Researcher: The target is the NADPH-dependent FMN reductase of Alkalibaculum bacchi, and the site is made mostly of loops.

Target sequence: MKIGIIVHSKSGNTYSVIEGIQEKLVQRGHDVKIERIQTEGEENLNEVDPTKIHLGTIPDVSQYDGVILAAPVRAFSISPILGAYLTHISSLENKKVACLVTQFLPFPQMGGKRAINQIKQACKSKGAIIAGTAIVNWTHPKREAKIVSAIEIISKLFG

Starting minibinder, our first reference: MTEREILKKKVEEFEELFKKFGFSEKQLKKVRKLLDLMLEKYSDKELKKVFKGLSEKAKKNPEEFKNIMKHFGDNVEDKEIENFPDQ

The predicted pose of the binder on its target:
């Protein structure tokens, strides 16, 4: 399967998780590409409105059978940068989509679940088949086990 | 001083930091409930790891840490905090 991992990651936390997912998917026989979403200039960490975000890099997902969307939680919600990216996608019809978020705080109710729900709704409105989701809580005392679990969960979703 | 007493002192330090950030009384109450939940749910060893992560963020990027905790205080009901599921 051709799989695109579309990621926004400022601190490298989210990126390190999706590298592990890519590795597992390649081992399972998939053709996997990691593509980064980048703002046009310096990222405004205080901007929460996706309509005010200007993207410099807008990965095209038309070639992929499967898509993995990954970003950190921001402002207790979907990353505004990922939100902005999704507005540039006209269709995810018949694509298998997985969603991964990283969040700082240890409980998923502290933004991760909301972010996941927002990503899922945006993708479903564009015709996506939601294959599954994962949340990694970066300050959780068992973070390494959570990372391993997220990698296993996501990597198995595409066969 | 016991390990648990040291950790409880760190809770007081975090509360003082949030007061310095200008958190409202409502926000401070919610953050204290979160910290109390962590004291209840985590062993001393686990809590040291959590508090280390919080402290490192607070030191390295205090504006980001402030915003994370402020958004928590703005978006979560007191009743929700008491019922946060496990890890």
């Amino acid at each position: 399967m051709k799989i695109g991992i579309i990621v926004h990651s400022k601190s490298g936390n989210t990126y390190s998780v999706i590298e592990g997912i890519q590795e597992k998917l390649v081992q399972r026989g998939h053709d996997v590409k990691i593509e980064r979403i980048q703002t046009e200039g310096e990222e405004n960490l205080n901007e929460v409105d996706p309509t005010k975000i200007h993207l410099g890099t807008i990965p095209d997902v038309s070639q992929y059978d499967g898509v993995i969307l990954a970003a950190p939680v921001r402002a207790f919600s979907i990353s505004p940068i990922l939100g902005a990216y999704l507005t540039h996608i006209s269709s995810l019809e018949n694509k298998k989509v997985a969603c991964l978020v990283t969040q700082f705080l240890p409980f998923p109710q502290m933004g991760g679940k909301r972010a996941i729900n927002q990503i899922k709704q945006a993708c479903k409105s564009k015709g996506a088949i939601i294959a599954g989701t994962a949340i990694v809580n970066w300050t959780h005392p068992k973070r390494e086990a959570k990372i391993v679990s997220a990698i296993e969960i996501i990597s198995k979703l595409f066969g | 001083m016991t390990e648990r007493e040291i950790l409880k002192k760190k809770v007081e330090e975090f509360e003082e930091l949030f007061k310095k950030f200008g958190f409202s009384e409502k926000q401070l109450k919610k953050v204290r409930k979160l910290l109390d939940l962590m004291l209840e749910k985590y062993s001393d060893k686990e809590l040291k790891k959590v508090f280390k992560g919080l402290s490192e963020k607070a030191k390295k990027n205090p504006e980001e840490f402030k915003n994370i905790m402020k958004h928590f205080g703005d978006n979560v009901e007191d009743k929700e905090i008491e019922n946060f599921p496990d890890q």

Modeller: All structures and binding changes here come from computation, and none is confirmed by experiment.

Researcher: Binder residues Leu37, Glu46 and Phe72 touch the target's Phe107, Pro141 and Phe76/Met110, respectively. What does Leu37Ile + Glu46Leu + Phe72Tyr do?

Modeller: It is predicted to diminish binding. The binder repositions: Ile37 has no lasting contact, Leu46 meets target Arg114, and Tyr72 meets Leu105, Pro106 and Thr139. The new packing probably fails to replace the old.

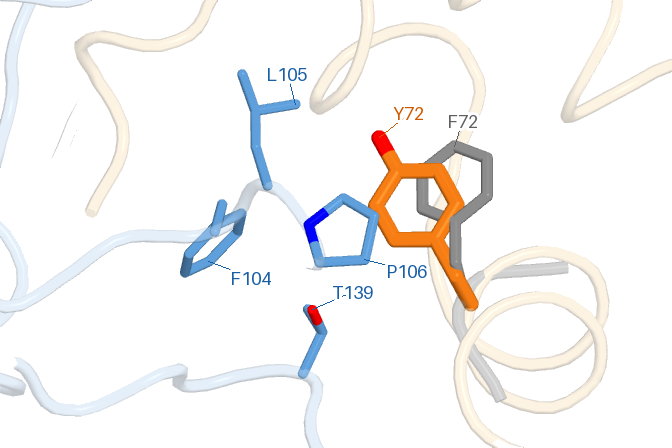
Phe72Tyr near target Leu105, Pro106 and Thr139, with the reference overlaid on the mutant's pose (old side chain gray, new orange, target blue). Each close-up shows one of several predicted models, with close polar atoms joined by dashes; a bond that most other predictions lack is treated as absent in the text.

Researcher: And Leu34Trp + Lys49Glu + Leu54Phe + Asn75Gln? Leu34 touches target Phe107 and Met110, Leu54 touches Phe104, and Lys49 and Asn75 hydrogen-bond to the Pro141 backbone and Arg114, respectively.

Modeller: Predicted affinity falls sharply. The mutant cannot be placed reliably, so contacts cannot identify the cause.

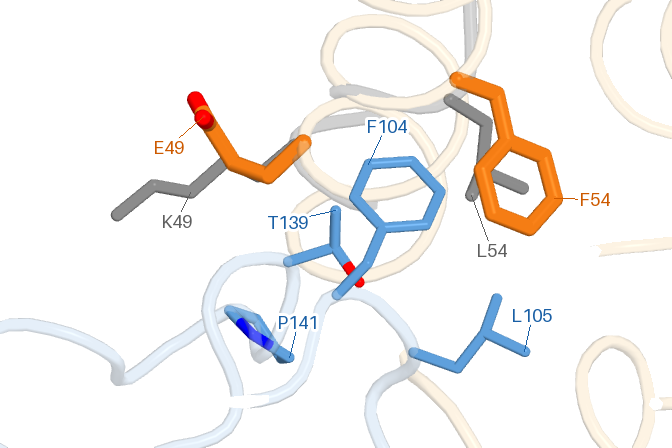
Leu54Phe and Lys49Glu overlaid on the reference pose, near target Phe104 and Pro141.

Researcher: What about Glu15Leu + Leu54Phe + Met69Phe + Gln87Asp? Glu15 lacks a steady partner, Leu54 and Met69 touch target Phe104 and Leu105, and Gln87's backbone hydrogen-bonds to target Lys146.

Modeller: This ranks better and becomes the reference. Phe54 spans target Phe104, Leu105 and Thr139, Phe69 keeps Leu105, and Asp87 adds Pro108, while Leu15 stays unengaged. Broader aromatic packing may help, though no mutation is isolated.

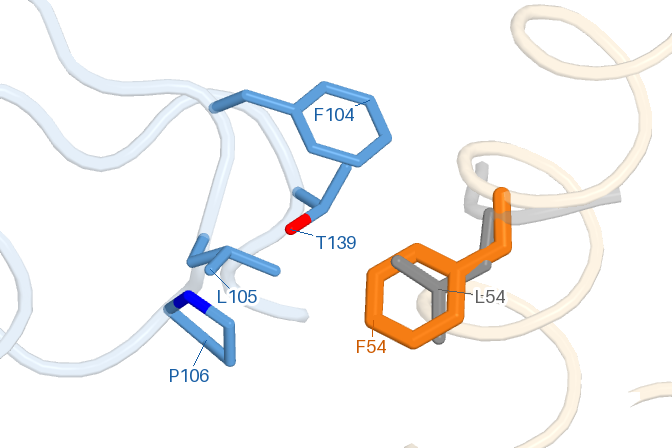
Leu54Phe beside target Phe104, Leu105 and Thr139.

Researcher: Leu34Trp + Lys57Met + Asn75Asp changes the partners of target Phe107/Met110, Phe104 and Phe76/Arg114. How does it fare?

Modeller: It is computed to be strongly unfavorable, with no dependable binding geometry. Both Trp34 mutants fare badly, so tryptophan may be too bulky there.

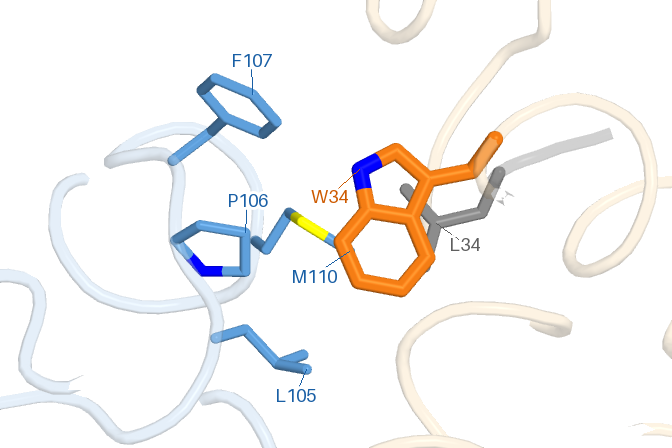
Leu34Trp beside target Phe107 and Met110.

Researcher: Binder Tyr42 lies against target Phe107 and Pro141, and His71 against Ala75. What follows from Tyr42Phe + His71Ala?

Modeller: The mutant ranks far worse. Its placement is too uncertain for contacts to explain why.

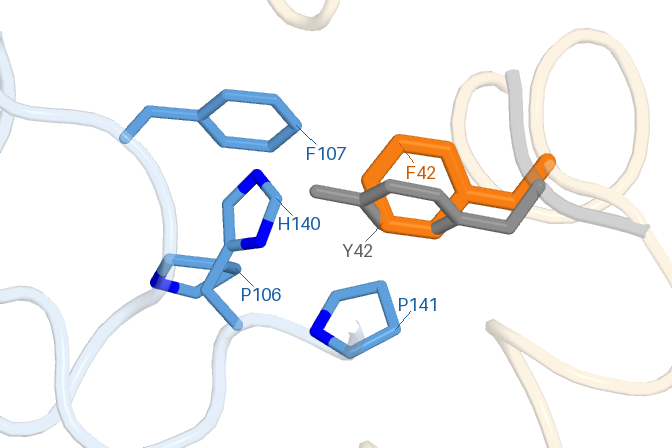
Tyr42Phe overlaid on the reference pose, near target Phe107 and Pro141.

Researcher: Take Gly53Met + Phe54His + Phe65Ala + Asn75Tyr. Gly53 grazes target Phe104 and Thr139, Phe54 covers both plus Leu105, Phe65 touches Phe104, and Asn75 meets Phe76 and Arg114.

Modeller: Predicted affinity falls steeply, and no clear arrangement emerges. Removing two phenylalanines around target Phe104 plausibly costs hydrophobic burial.

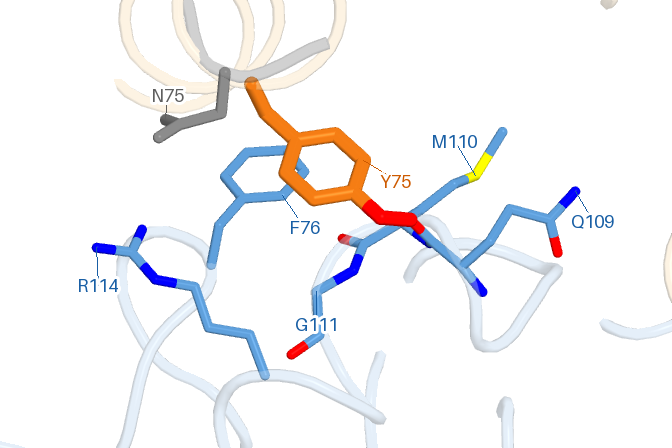
Asn75Tyr beside target Phe76 and Arg114.

Researcher: And Met38Arg + Phe54Leu + Lys57Glu? Met38 touches target Pro106 and Phe107, while Phe54 and Lys57 share target Phe104.

Modeller: It ranks far worse. In an altered pose, Arg38 only brushes the target, Leu54 meets target Met110, and Glu57 contacts Phe107 and hydrogen-bonds to Gln109. Arginine's charge may be unwelcome in the original nonpolar setting.

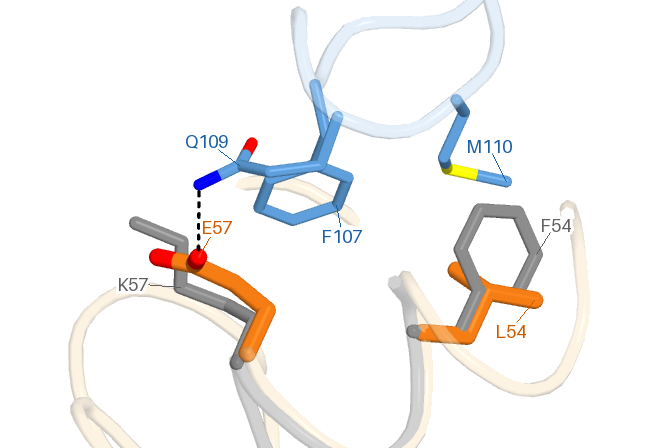
Phe54Leu and Lys57Glu near target Phe107, Gln109 and Met110, with the reference overlaid on the mutant's pose.

Researcher: Tyr42Phe + Phe84Leu alters the partners of target Phe107/Pro141 and Phe107/Gln109/Met110. What happens?

Modeller: The pair is predicted to diminish binding greatly. The binder shifts, bringing both residues onto target Phe76. With both Phe42 mutants faring badly, the tyrosine hydroxyl may matter, although no hydrogen bond to the target explains that.

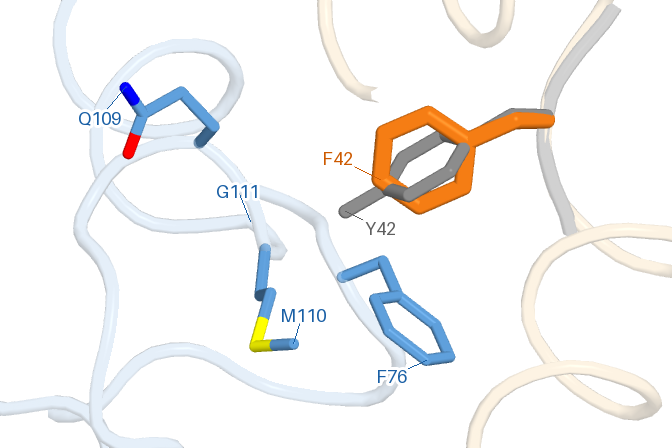
Tyr42Phe near target Phe76 and Met110, with the reference overlaid on the mutant's pose.

Researcher: Binder Lys57 and Phe65 both contact target Phe104. What of Lys57Tyr + Phe65Tyr?

Modeller: That is computed to be highly unfavorable, leaving the binder's position unresolved. Two tyrosines might crowd this spot.

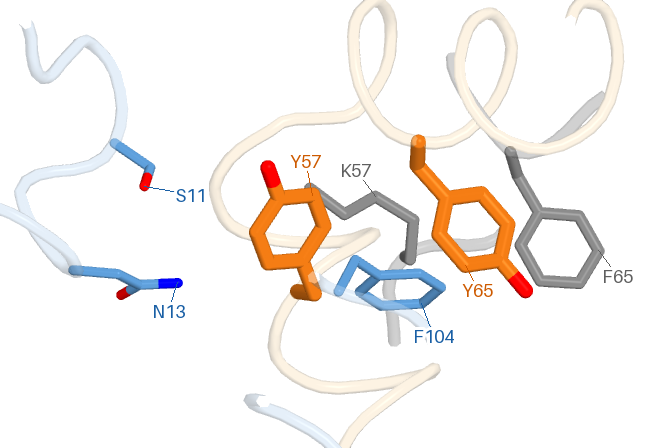
Lys57Tyr and Phe65Tyr near target Ser11, Asn13 and Phe104.

Researcher: How about His71Met + Phe72Ile + Asp87Gln, at the contacts with target Ala75, Phe76/Met110 and Pro108/Lys146?

Modeller: Predicted affinity falls a long way. Met71 adds target Phe76, Ile72 trades Phe76 for Leu105, and Gln87 merely skims His140 and Lys146. Binder Lys41 also loses Phe107, and binder Asn67 its hydrogen bond to target Asn46. These scattered losses probably add up.

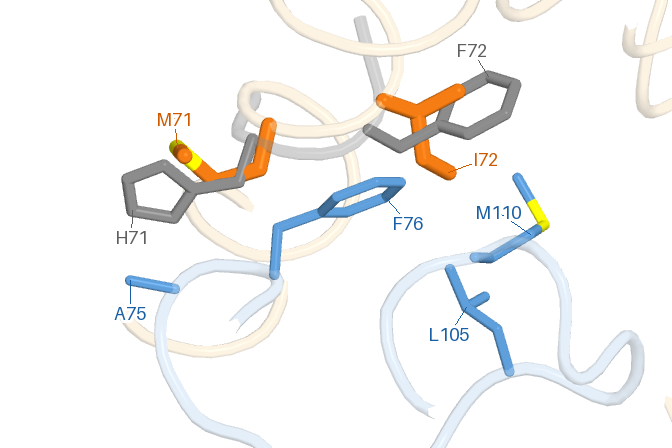
Phe72Ile and His71Met beside target Ala75, Phe76, Leu105 and Met110.

Researcher: Binder Val76 touches target Phe76, and Phe84 touches Phe107, Gln109 and Met110. What does Val76Glu + Phe84Glu give?

Modeller: It ranks far worse and has no trustworthy placement. Burying carboxylates against nonpolar side chains is likely costly, since they must shed water.

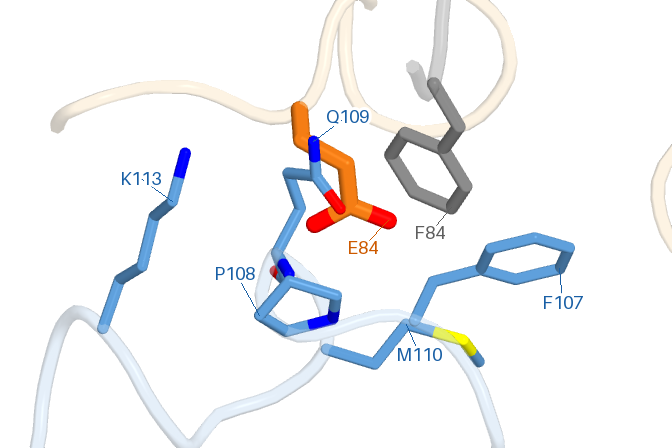
Phe84Glu overlaid on the reference pose, near target Phe107, Gln109 and Met110.

Researcher: Consider Met38Leu + His71Ala + Phe84Leu, where the old residues touch target Pro106/Phe107, Ala75 and Phe107/Gln109/Met110.

Modeller: This is predicted to boost binding and becomes the reference. Leu38 keeps target Phe107, Ala71 keeps Ala75, and Leu84 keeps Phe107 and Met110. Binder Phe72 gains Leu105, Asp87 hydrogen-bonds to His140 instead of Lys146, and Leu34 and Leu37 lose Phe107. These mixed changes don't explain the gain, but Ala71 and Leu84 are tolerated here, casting more suspicion on Tyr42Phe.

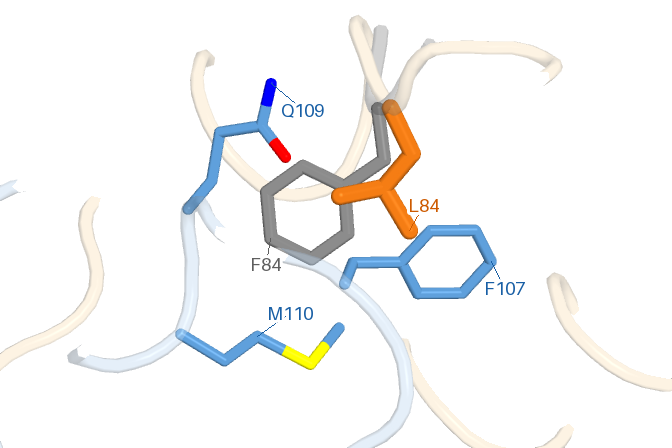
Phe84Leu beside target Phe107, Gln109 and Met110.

Researcher: Binder Val50 rests on target Pro141, and Phe72 now on Leu105 and Met110. And Val50Glu + Phe72Met?

Modeller: It is computed to be very unfavorable. The binder sits differently, with Glu50 against target Pro106 and Phe107 and hydrogen-bonded to Asn137, and Met72 against Ala75, Phe76 and Leu105. A charge may suit Pro141's ring poorly at this position.

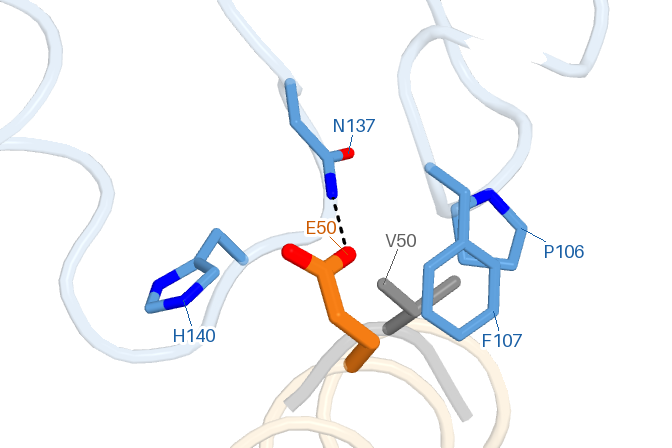
Val50Glu near target Pro106, Phe107 and Asn137, with the reference overlaid on the mutant's pose.

Researcher: What about Leu34Phe + Asn83Lys? Leu34 now touches only target Met110, and Asn83 has no stable contact.

Modeller: Predicted affinity rises, making this the reference. Phe34 reaches target Leu105, Pro106, Phe107 and Met110, while Lys83 just grazes Gln109. Binder Ala71 gains Phe76 and Pro85 moves from Gln109 to Phe107, though Phe72 loses Leu105 and Asp87 its His140 bond. The ring's wider coverage is the likelier cause, but the mutations aren't separated.

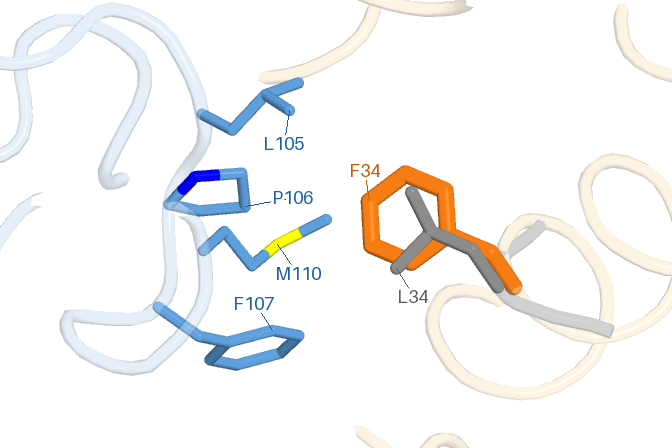
Leu34Phe beside target Leu105, Pro106, Phe107 and Met110.

Researcher: And Glu46Gln + Val50Tyr + Phe72Arg + Leu84Val? Glu46 and Val50 touch target Pro141, Phe72 touches Phe76 and Met110, and Leu84 touches Phe107, Gln109 and Met110.

Modeller: The mutant ranks far worse, without a convincing docked arrangement. Bulk at 50 or charge at 72 could be responsible.

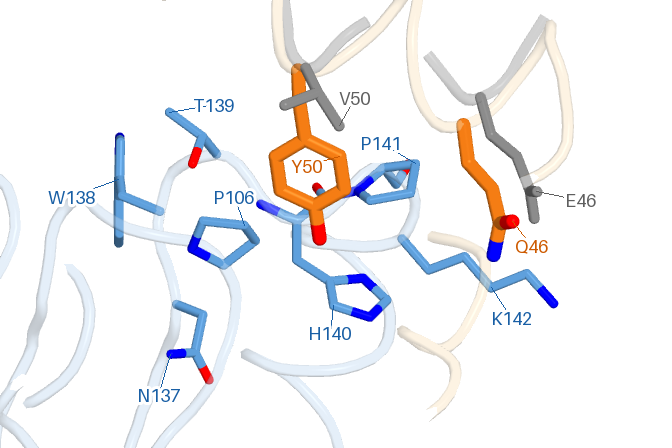
Val50Tyr and Glu46Gln overlaid on the reference pose, near target His140, Pro141 and Lys142.

Researcher: Binder Lys41 lies along target Phe107, with Glu46 and Val50 at Pro141. How does Lys41Ile + Glu46Leu + Val50Asp compare?

Modeller: It is predicted to diminish binding severely, and its pose is uncertain. Every Val50 replacement fares badly, suggesting a need for a compact nonpolar residue, though each comes with other mutations.

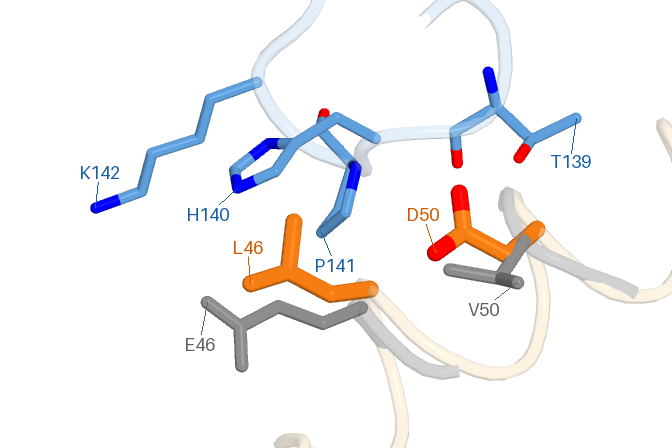
Val50Asp and Glu46Leu overlaid on the reference pose, near target His140, Pro141 and Lys142.

Researcher: Which design is best overall?

Modeller: The one carrying Glu15Leu + Leu34Phe + Met38Leu + Leu54Phe + Met69Phe + His71Ala + Asn83Lys + Phe84Leu + Gln87Asp. It ranks far better than the start, with a confidently predicted interface.

Its sequence: MTEREILKKKVEEFLELFKKFGFSEKQLKKVRKFLDLLLEKYSDKELKKVFKGFSEKAKKNPEEFKNIFKAFGDNVEDKEIEKLPDD

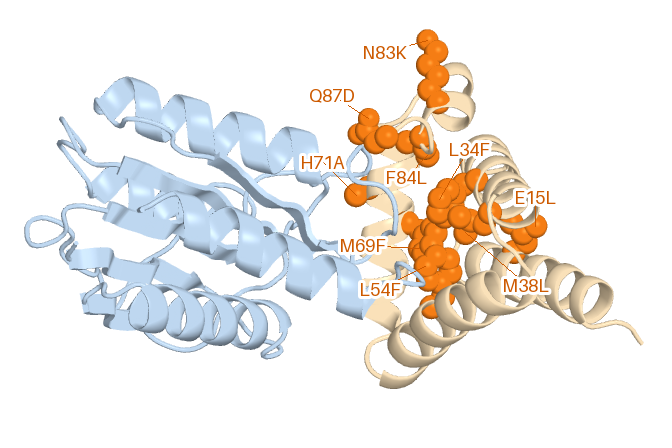
The final complex, with the target pale blue, the binder pale orange and mutated side chains as orange spheres.

Researcher: So what does this target want from a binder?

Modeller: The predictions favor broad hydrophobic cover of its loop from Phe104 to Met110. Binder Phe54, Phe65, Ile68 and Phe69 cover target Phe104 and Leu105, while Phe34, Leu38, Tyr42 and Leu84 surround Phe107. Binder Lys57 and Lys41 also lie against those two rings. Target Phe76 takes the binder's small Ala71, aromatic Phe72 and nonpolar Val76, with Asn75 hydrogen-bonding to target Arg114. Compact Val50 suits target Pro141.

They disfavor charge at binder positions 38, 50, 72, 76 and 84, tryptophan at 34, and replacing Tyr42, Lys57, Phe65, Phe72 or Asn75. Since every mutant combines mutations, each preference remains an inference.